Stepwise changes to a minibinder against a Nudix hydrolase domain-containing protein from Tevenvirinae

The target was a Nudix hydrolase domain-containing protein from Tevenvirinae, and the sequence shown may be one domain of it.

Target sequence: MEHSAGIIFYNKKTQKVLLAHATETPYWGIPKGHIDPGEDAIAAAIRETKEEIGFDVHSYDLIDFGVKYYIPKKDLHIFIYNGSELPIASECVCTAWFYKDERKVFEMDRFEWVSVSDIPKYCNPSMSNLIASFF

Starting binder sequence: QLTLLEKTRIVAREDGPDVAYGYFLRQSQRHFKKILEANPDNSRISGFAEAVLIVLSRLRREWKARNQ

The structures and the binding outcomes described here all came from a structure prediction model; none was measured in a laboratory.

The first step made two changes to the starting binder, S57L and W63S, both in helix 3. Together they were strongly disfavored by the calculation, so the starting design remained the incumbent. Binder Ser57 had sat against target Phe98 and Tyr99, with its side chain hydrogen bonded to the backbone of Tyr99, while binder Trp63 had covered target Glu2 and His34. The model could not place either replacement with confidence. Leucine cannot make serine's hydrogen bond, and serine is far smaller than tryptophan, so either loss may have contributed; the pair does not separate them.

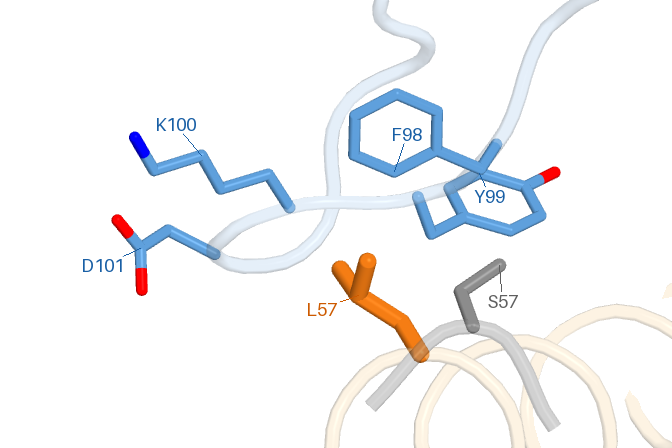
Close-up of S57L, with the old side chain in gray, the new one in orange, and target residues Phe98, Tyr99, Lys100 and Asp101 in blue. Dashes in these pictures mark polar contacts in a single prediction; the text follows the consensus of the predictions, so the two can differ.

The second step changed one residue of helix 3, L53F. Predicted affinity decreased sharply, and the incumbent was kept. Leu53 of the binder had rested on target Tyr99, a strand residue at the center of the surface that helix 3 covers. Phenylalanine is also hydrophobic, but its position in the model was too uncertain to read contacts from. A likely explanation is size: the bulkier ring may not have fitted where leucine did.

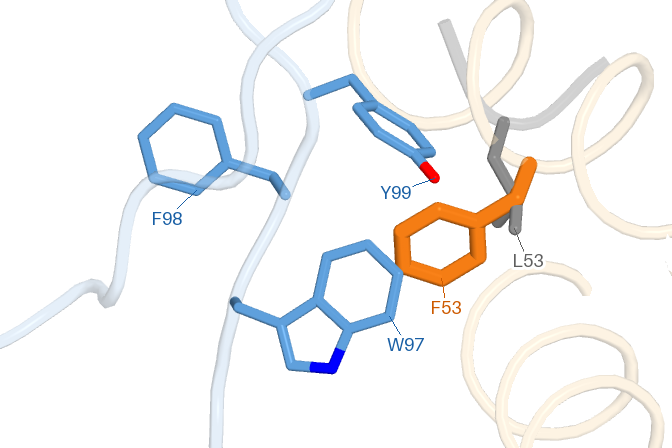
Close-up of L53F beside target residues Trp97, Phe98 and Tyr99.

In the third step, two helix 2 residues were changed together, Y23L and R30K. Computed binding was essentially level with the incumbent, and the pair was not carried forward. Leu23 still packed against target Pro37, as Tyr23 had, and Lys30 kept the salt bridge that Arg30 had made with target Asp36. Both versions of residue 30 also lay near the like-charged Arg47 of the target. The near-tie probably reflects how conservative the swaps were, with one nonpolar contact and one positive charge preserved.

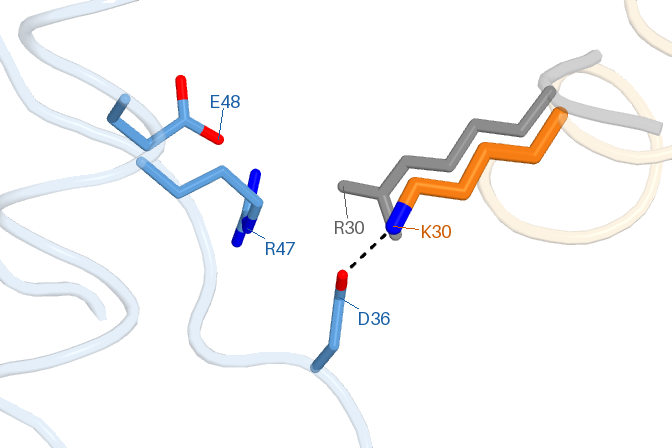
Close-up of R30K, with target residues Asp36, Arg47 and Glu48.

The fourth step was E50K, in helix 3. It came out ahead in the prediction by a plain margin and became the incumbent. Glu50 had made only slight contact with target Tyr99, whereas Lys50 packed against that ring. Elsewhere, binder Arg26 gained a salt bridge with target Asp36, and binder Ile54 reached target Asp101. Because acidic Asp101 and Glu102 lie in the target loop next to Tyr99, exchanging a negative charge for a positive one plausibly suited this region, although no salt bridge from Lys50 itself was seen.

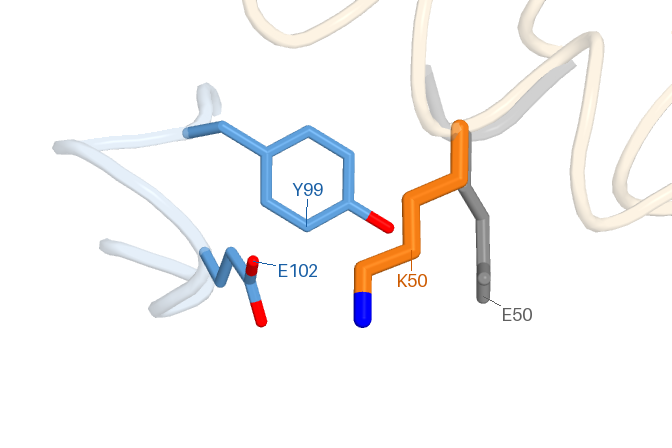
Close-up of E50K near target residues Tyr99 and Glu102.

For the fifth step, the change was D15Q, in the loop between helices 1 and 2. The calculation favored it plainly, and it joined E50K in the incumbent. Asp15 had only grazed target Met1 and His3 in the previous model. Gln15 packed on His3, hydrogen bonded through its side chain to the backbone of His3, and paired backbone to backbone with Met1. Glutamine's longer, uncharged amide side chain may have suited this polar edge better. The gain came despite lost contacts from binder Leu36 to target Trp97 and from binder Trp63 to target Glu2 and His34.

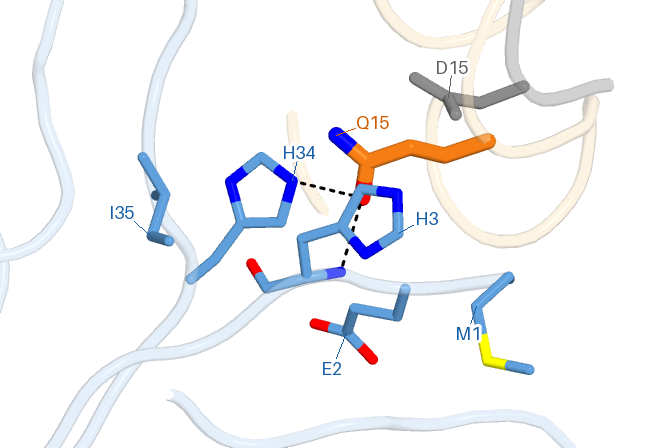
Close-up of D15Q with target residues Met1, Glu2, His3, His34 and Ile35.

The sixth step trimmed a helix 2 side chain, V19A. It came out behind in the prediction, clearly though not drastically, and was dropped. Val19 had packed against target Glu2 in the first strand. Ala19 still touched Glu2, and binder Tyr23 even picked up a contact with target His34. Since the contact list hardly suffered, the best inference is simply that alanine, being smaller, covered less of the target.

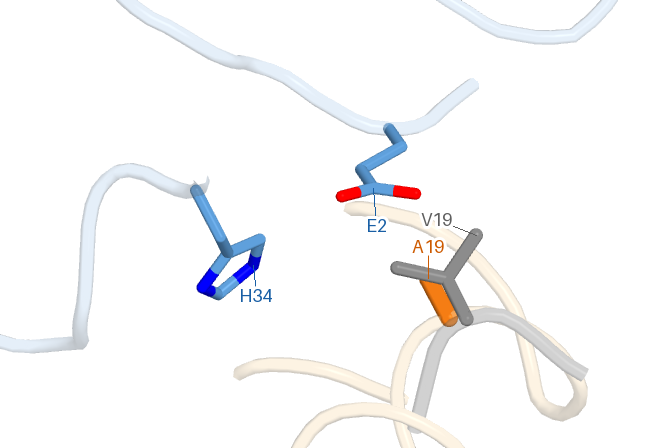
Close-up of V19A beside target residues Glu2 and His34.

The seventh step put a charge into helix 1, I10E. This was predicted to be severely damaging, and the incumbent stood. Neither Ile10 nor Glu10 made a steady contact with the target, so the effect was not a direct one. Contacts vanished at other binder positions: Lys7 left target Pro37, Tyr23 left target Asp36, and Gln15 lost its hydrogen bond to the backbone of His3. One possibility is that Ile10 helps hold the binder's own helices together, where a charged side chain would be unwelcome.

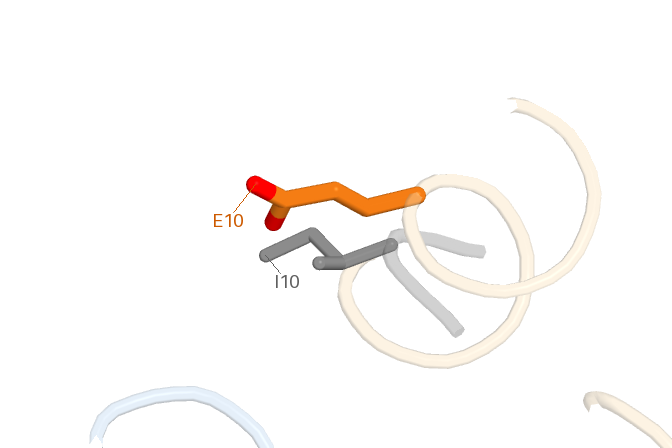
Close-up of I10E, with no target residue close enough to be drawn.

The eighth step was R60F, in helix 3. Computed binding went down by a plain amount, and arginine was retained. Neither side chain had a steady contact with the target, and no other contact was seen to change. The contacts therefore do not explain the result.

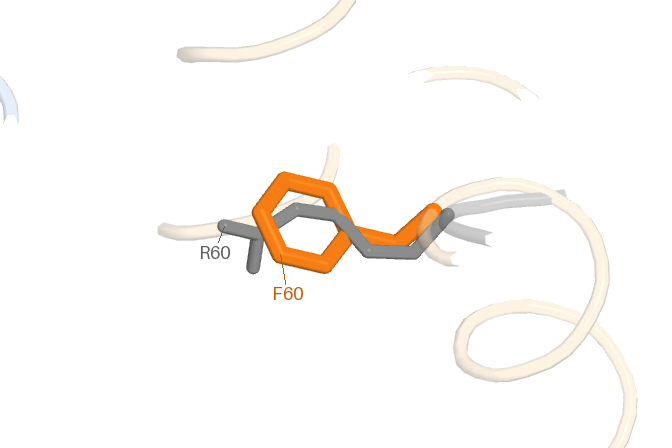
Close-up of R60F, with no target residue close enough to be drawn.

The ninth step paired L36F in helix 2 with S57F in helix 3. The combination fell far behind the incumbent in the prediction and was discarded. Leu36 had only skimmed target Trp97 and Tyr99, while Ser57 packed on Tyr99 and hydrogen bonded to its backbone. Neither phenylalanine could be placed reliably. Phenylalanine at 57 would be larger than serine and unable to make that hydrogen bond, which may have mattered, but the step cannot divide the blame between the two changes.

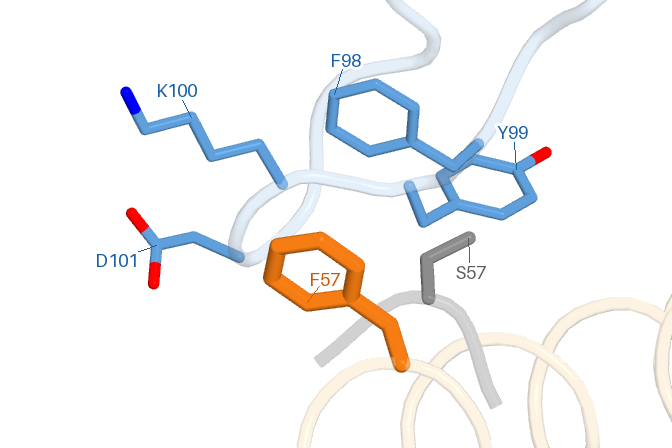
Close-up of S57F with target residues Phe98, Tyr99, Lys100 and Asp101.

The tenth step returned to helix 2 with Y23K. Predicted affinity dropped by a large amount, and tyrosine stayed. Tyr23 had packed against target Asp36 and Pro37; Lys23 instead hydrogen bonded to the backbone of target Ile35. Binder Arg26 gained a salt bridge with target Glu2, but binder Val11 lost its contact with Pro37, and Gln15 lost its hydrogen bonds to Met1 and His3. Leucine at 23 had kept the Pro37 contact at little cost when paired with R30K, so the position probably needs a nonpolar surface more than it needs an aromatic ring.

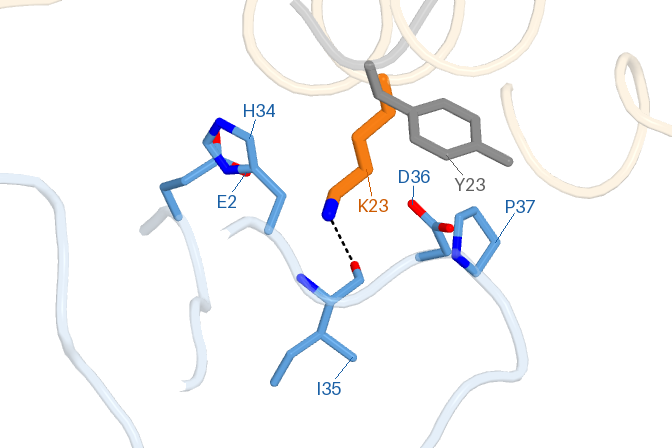
Close-up of Y23K with target residues Glu2, His34, Ile35, Asp36 and Pro37.

In the eleventh step, L53I and S57P were made together in helix 3. The pair was strongly disfavored by the calculation, leaving the incumbent in place. Leu53 and Ser57 had both packed on target Tyr99, with Ser57 also hydrogen bonded to its backbone. Neither new side chain had a trustworthy position in the model. Proline commonly disrupts a helix, which offers a plausible reason, though L53I was never tested alone and could have contributed.

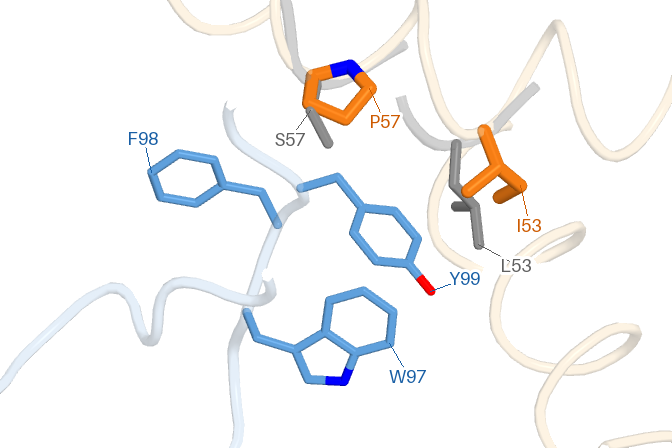
Close-up of S57P and L53I near target residues Trp97, Phe98 and Tyr99.

The twelfth step combined K33M in helix 2 with R61Y in helix 3. Computed binding went down steeply, and neither change was kept. Lys33 had packed on target Trp97 and hydrogen bonded to its backbone; Met33 kept the packing but, with no group suited to that bond, lost it. Arg61 had packed on target Phe98 and hydrogen bonded to the backbone of Tyr99, and Tyr61 held no steady contact at all. Loss of polar anchoring is a reasonable suspicion, but the two positions were not tested apart here.

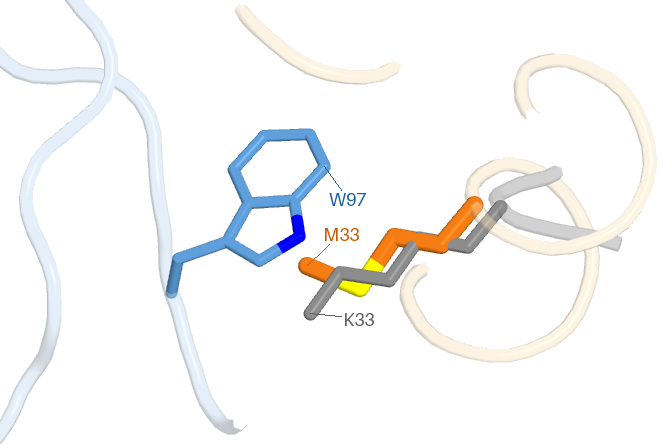
Close-up of K33M against target residue Trp97.

The thirteenth step reversed a charge near the end of helix 3, K64D. It was predicted to be highly damaging, and lysine was retained. Lys64 had formed a salt bridge with target Glu107, a loop residue. Asp64 made no steady contact, and it would bring a negative charge toward another negative charge, so repulsion is the likely reason. Contacts at the far side also suffered, including Lys7 on target Pro37 and the hydrogen bonds from Gln15 to Met1 and His3, while binder Gln27 gained one to target Asp36.

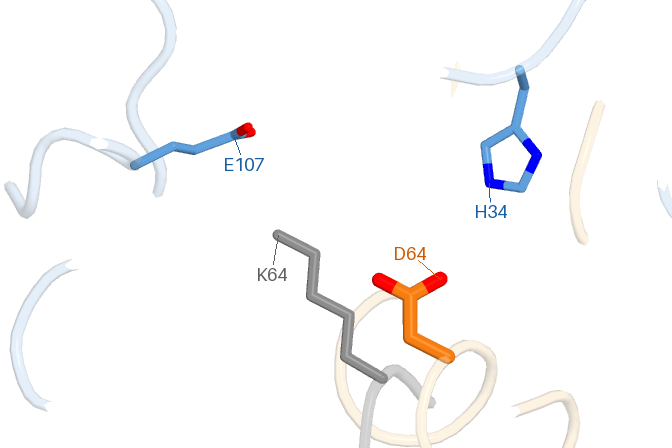
Close-up of K64D with target residues His34 and Glu107.

The fourteenth step joined L36F in helix 2 to K50H in helix 3. The calculation placed the pair far below the incumbent, which was left unchanged. Leu36 had only light contact with target Trp97 and Tyr99, and Lys50 had packed on Tyr99. Both replacements were too poorly resolved in the model for their contacts to be read. The bulk of phenylalanine or the loss of lysine's long chain might be responsible, and nothing here distinguishes them.

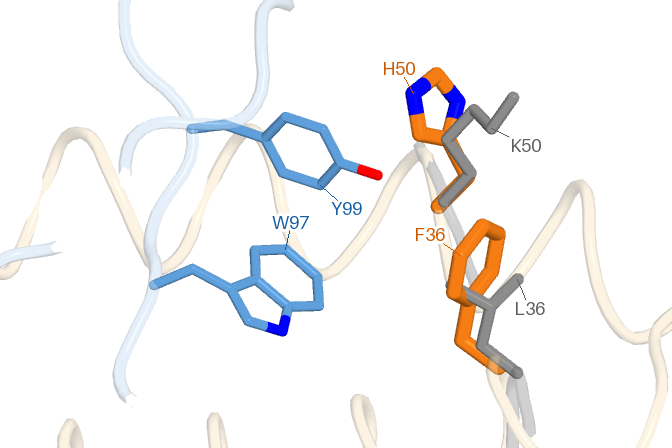
Close-up of K50H and L36F with target residues Trp97 and Tyr99.

The fifteenth step made Q29M in helix 2 and R61I in helix 3. Together they were predicted to be advantageous by a plain margin, and both entered the incumbent. Gln29 had barely met target Trp97 and Phe98, while Met29 packed on Phe98. Ile61 kept Arg61's packing on Phe98 but gave up the hydrogen bond to the backbone of Tyr99. More nonpolar surface against the aromatic Phe98 is a sensible explanation, though the step does not show how much each change contributed.

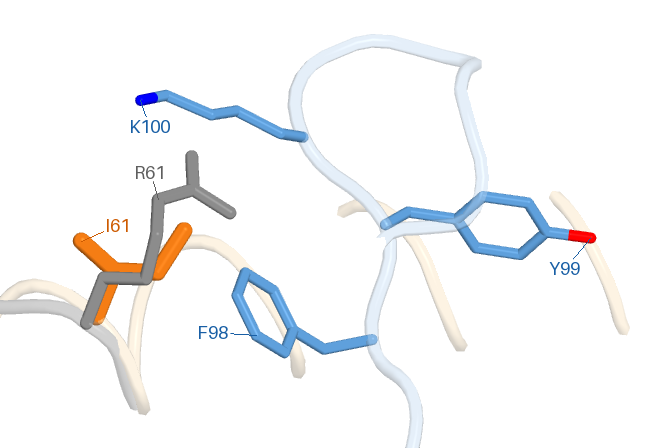
Close-up of R61I with target residues Phe98, Tyr99 and Lys100.

The sixteenth step revisited that helix 3 position with I61E. It was predicted to be tolerated, with no real difference from the incumbent, so isoleucine stayed. Glu61 still packed on target Phe98, as Ile61 had. This near-tie suggests that a side chain able to lie against Phe98 is enough here, and that it need not be purely hydrophobic.

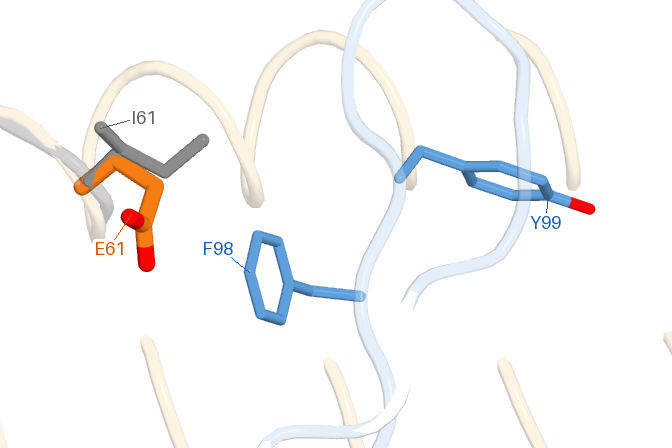
Close-up of I61E beside target residues Phe98 and Tyr99.

The seventeenth step was R30A, in helix 2. Predicted affinity neither rose nor fell appreciably, and the incumbent kept its arginine. Arg30 had no steady target contact in this version of the binder, and Ala30 had none either, which probably explains the small effect. The salt bridge between binder Arg60 and target Glu107 disappeared from the model, apparently without much cost.

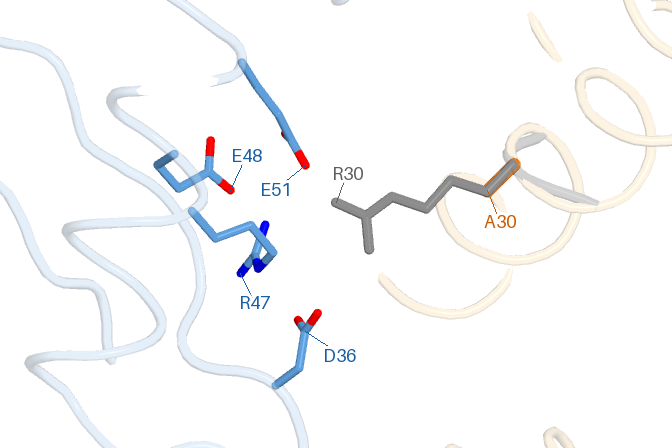
Close-up of R30A with target residues Asp36, Arg47, Glu48 and Glu51.

The overall best was therefore the design from the fifteenth step, carrying E50K, D15Q, Q29M and R61I. It was predicted to bind far better than the starting binder, with a confidently modelled interface.

Final binder sequence: QLTLLEKTRIVAREQGPDVAYGYFLRQSMRHFKKILEANPDNSRISGFAKAVLIVLSRLRIEWKARNQ

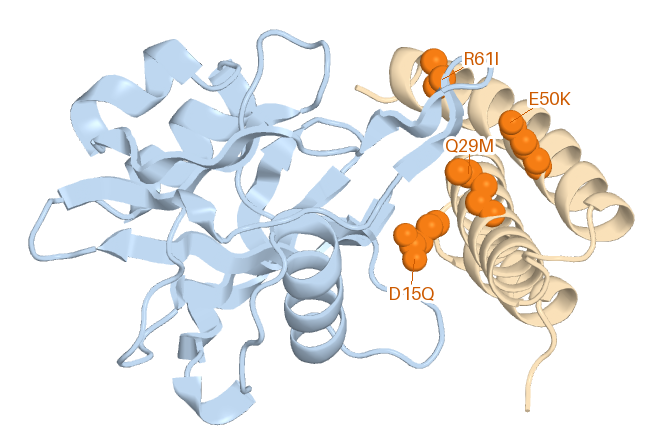
The whole final complex, with the target in pale blue, the binder in pale orange, and the side chains that differ from the start as orange spheres.

For this target, the predictions favor a binder that covers the strand residues Trp97, Phe98 and Tyr99 with a mostly nonpolar surface holding a few well-placed polar groups. Leucine at 53 is the safest choice against Tyr99: phenylalanine failed alone, and isoleucine failed alongside S57P. Serine at 57 is small and bonds to the Tyr99 backbone; leucine, phenylalanine and proline all appeared in heavily disfavored pairs, so replacing it looks risky, though no swap was tested alone. Lysine at 50 is favored over glutamate, while histidine remains unresolved. Lysine at 33 both packs on Trp97 and bonds to its backbone, and is worth keeping, with the caution that K33M was tried only with R61Y. Methionine at 29 and isoleucine at 61 are favored as a pair against Phe98, and glutamate at 61 was about as good as isoleucine.

At the other edge, around Met1, Glu2, His3 and Pro37, the predictions favor glutamine at 15 for its hydrogen bonds, valine rather than alanine at 19, and a nonpolar or aromatic residue at 23, where lysine was badly disfavored. Near Glu107, helix 3 should keep its positive character: aspartate at 64 was strongly disfavored, and phenylalanine at 60 was also worse, for reasons the contacts do not show. Position 30 is forgiving. Finally, residues that never touch the target still deserve care, since a charge at position 10 was among the changes predicted to do great harm.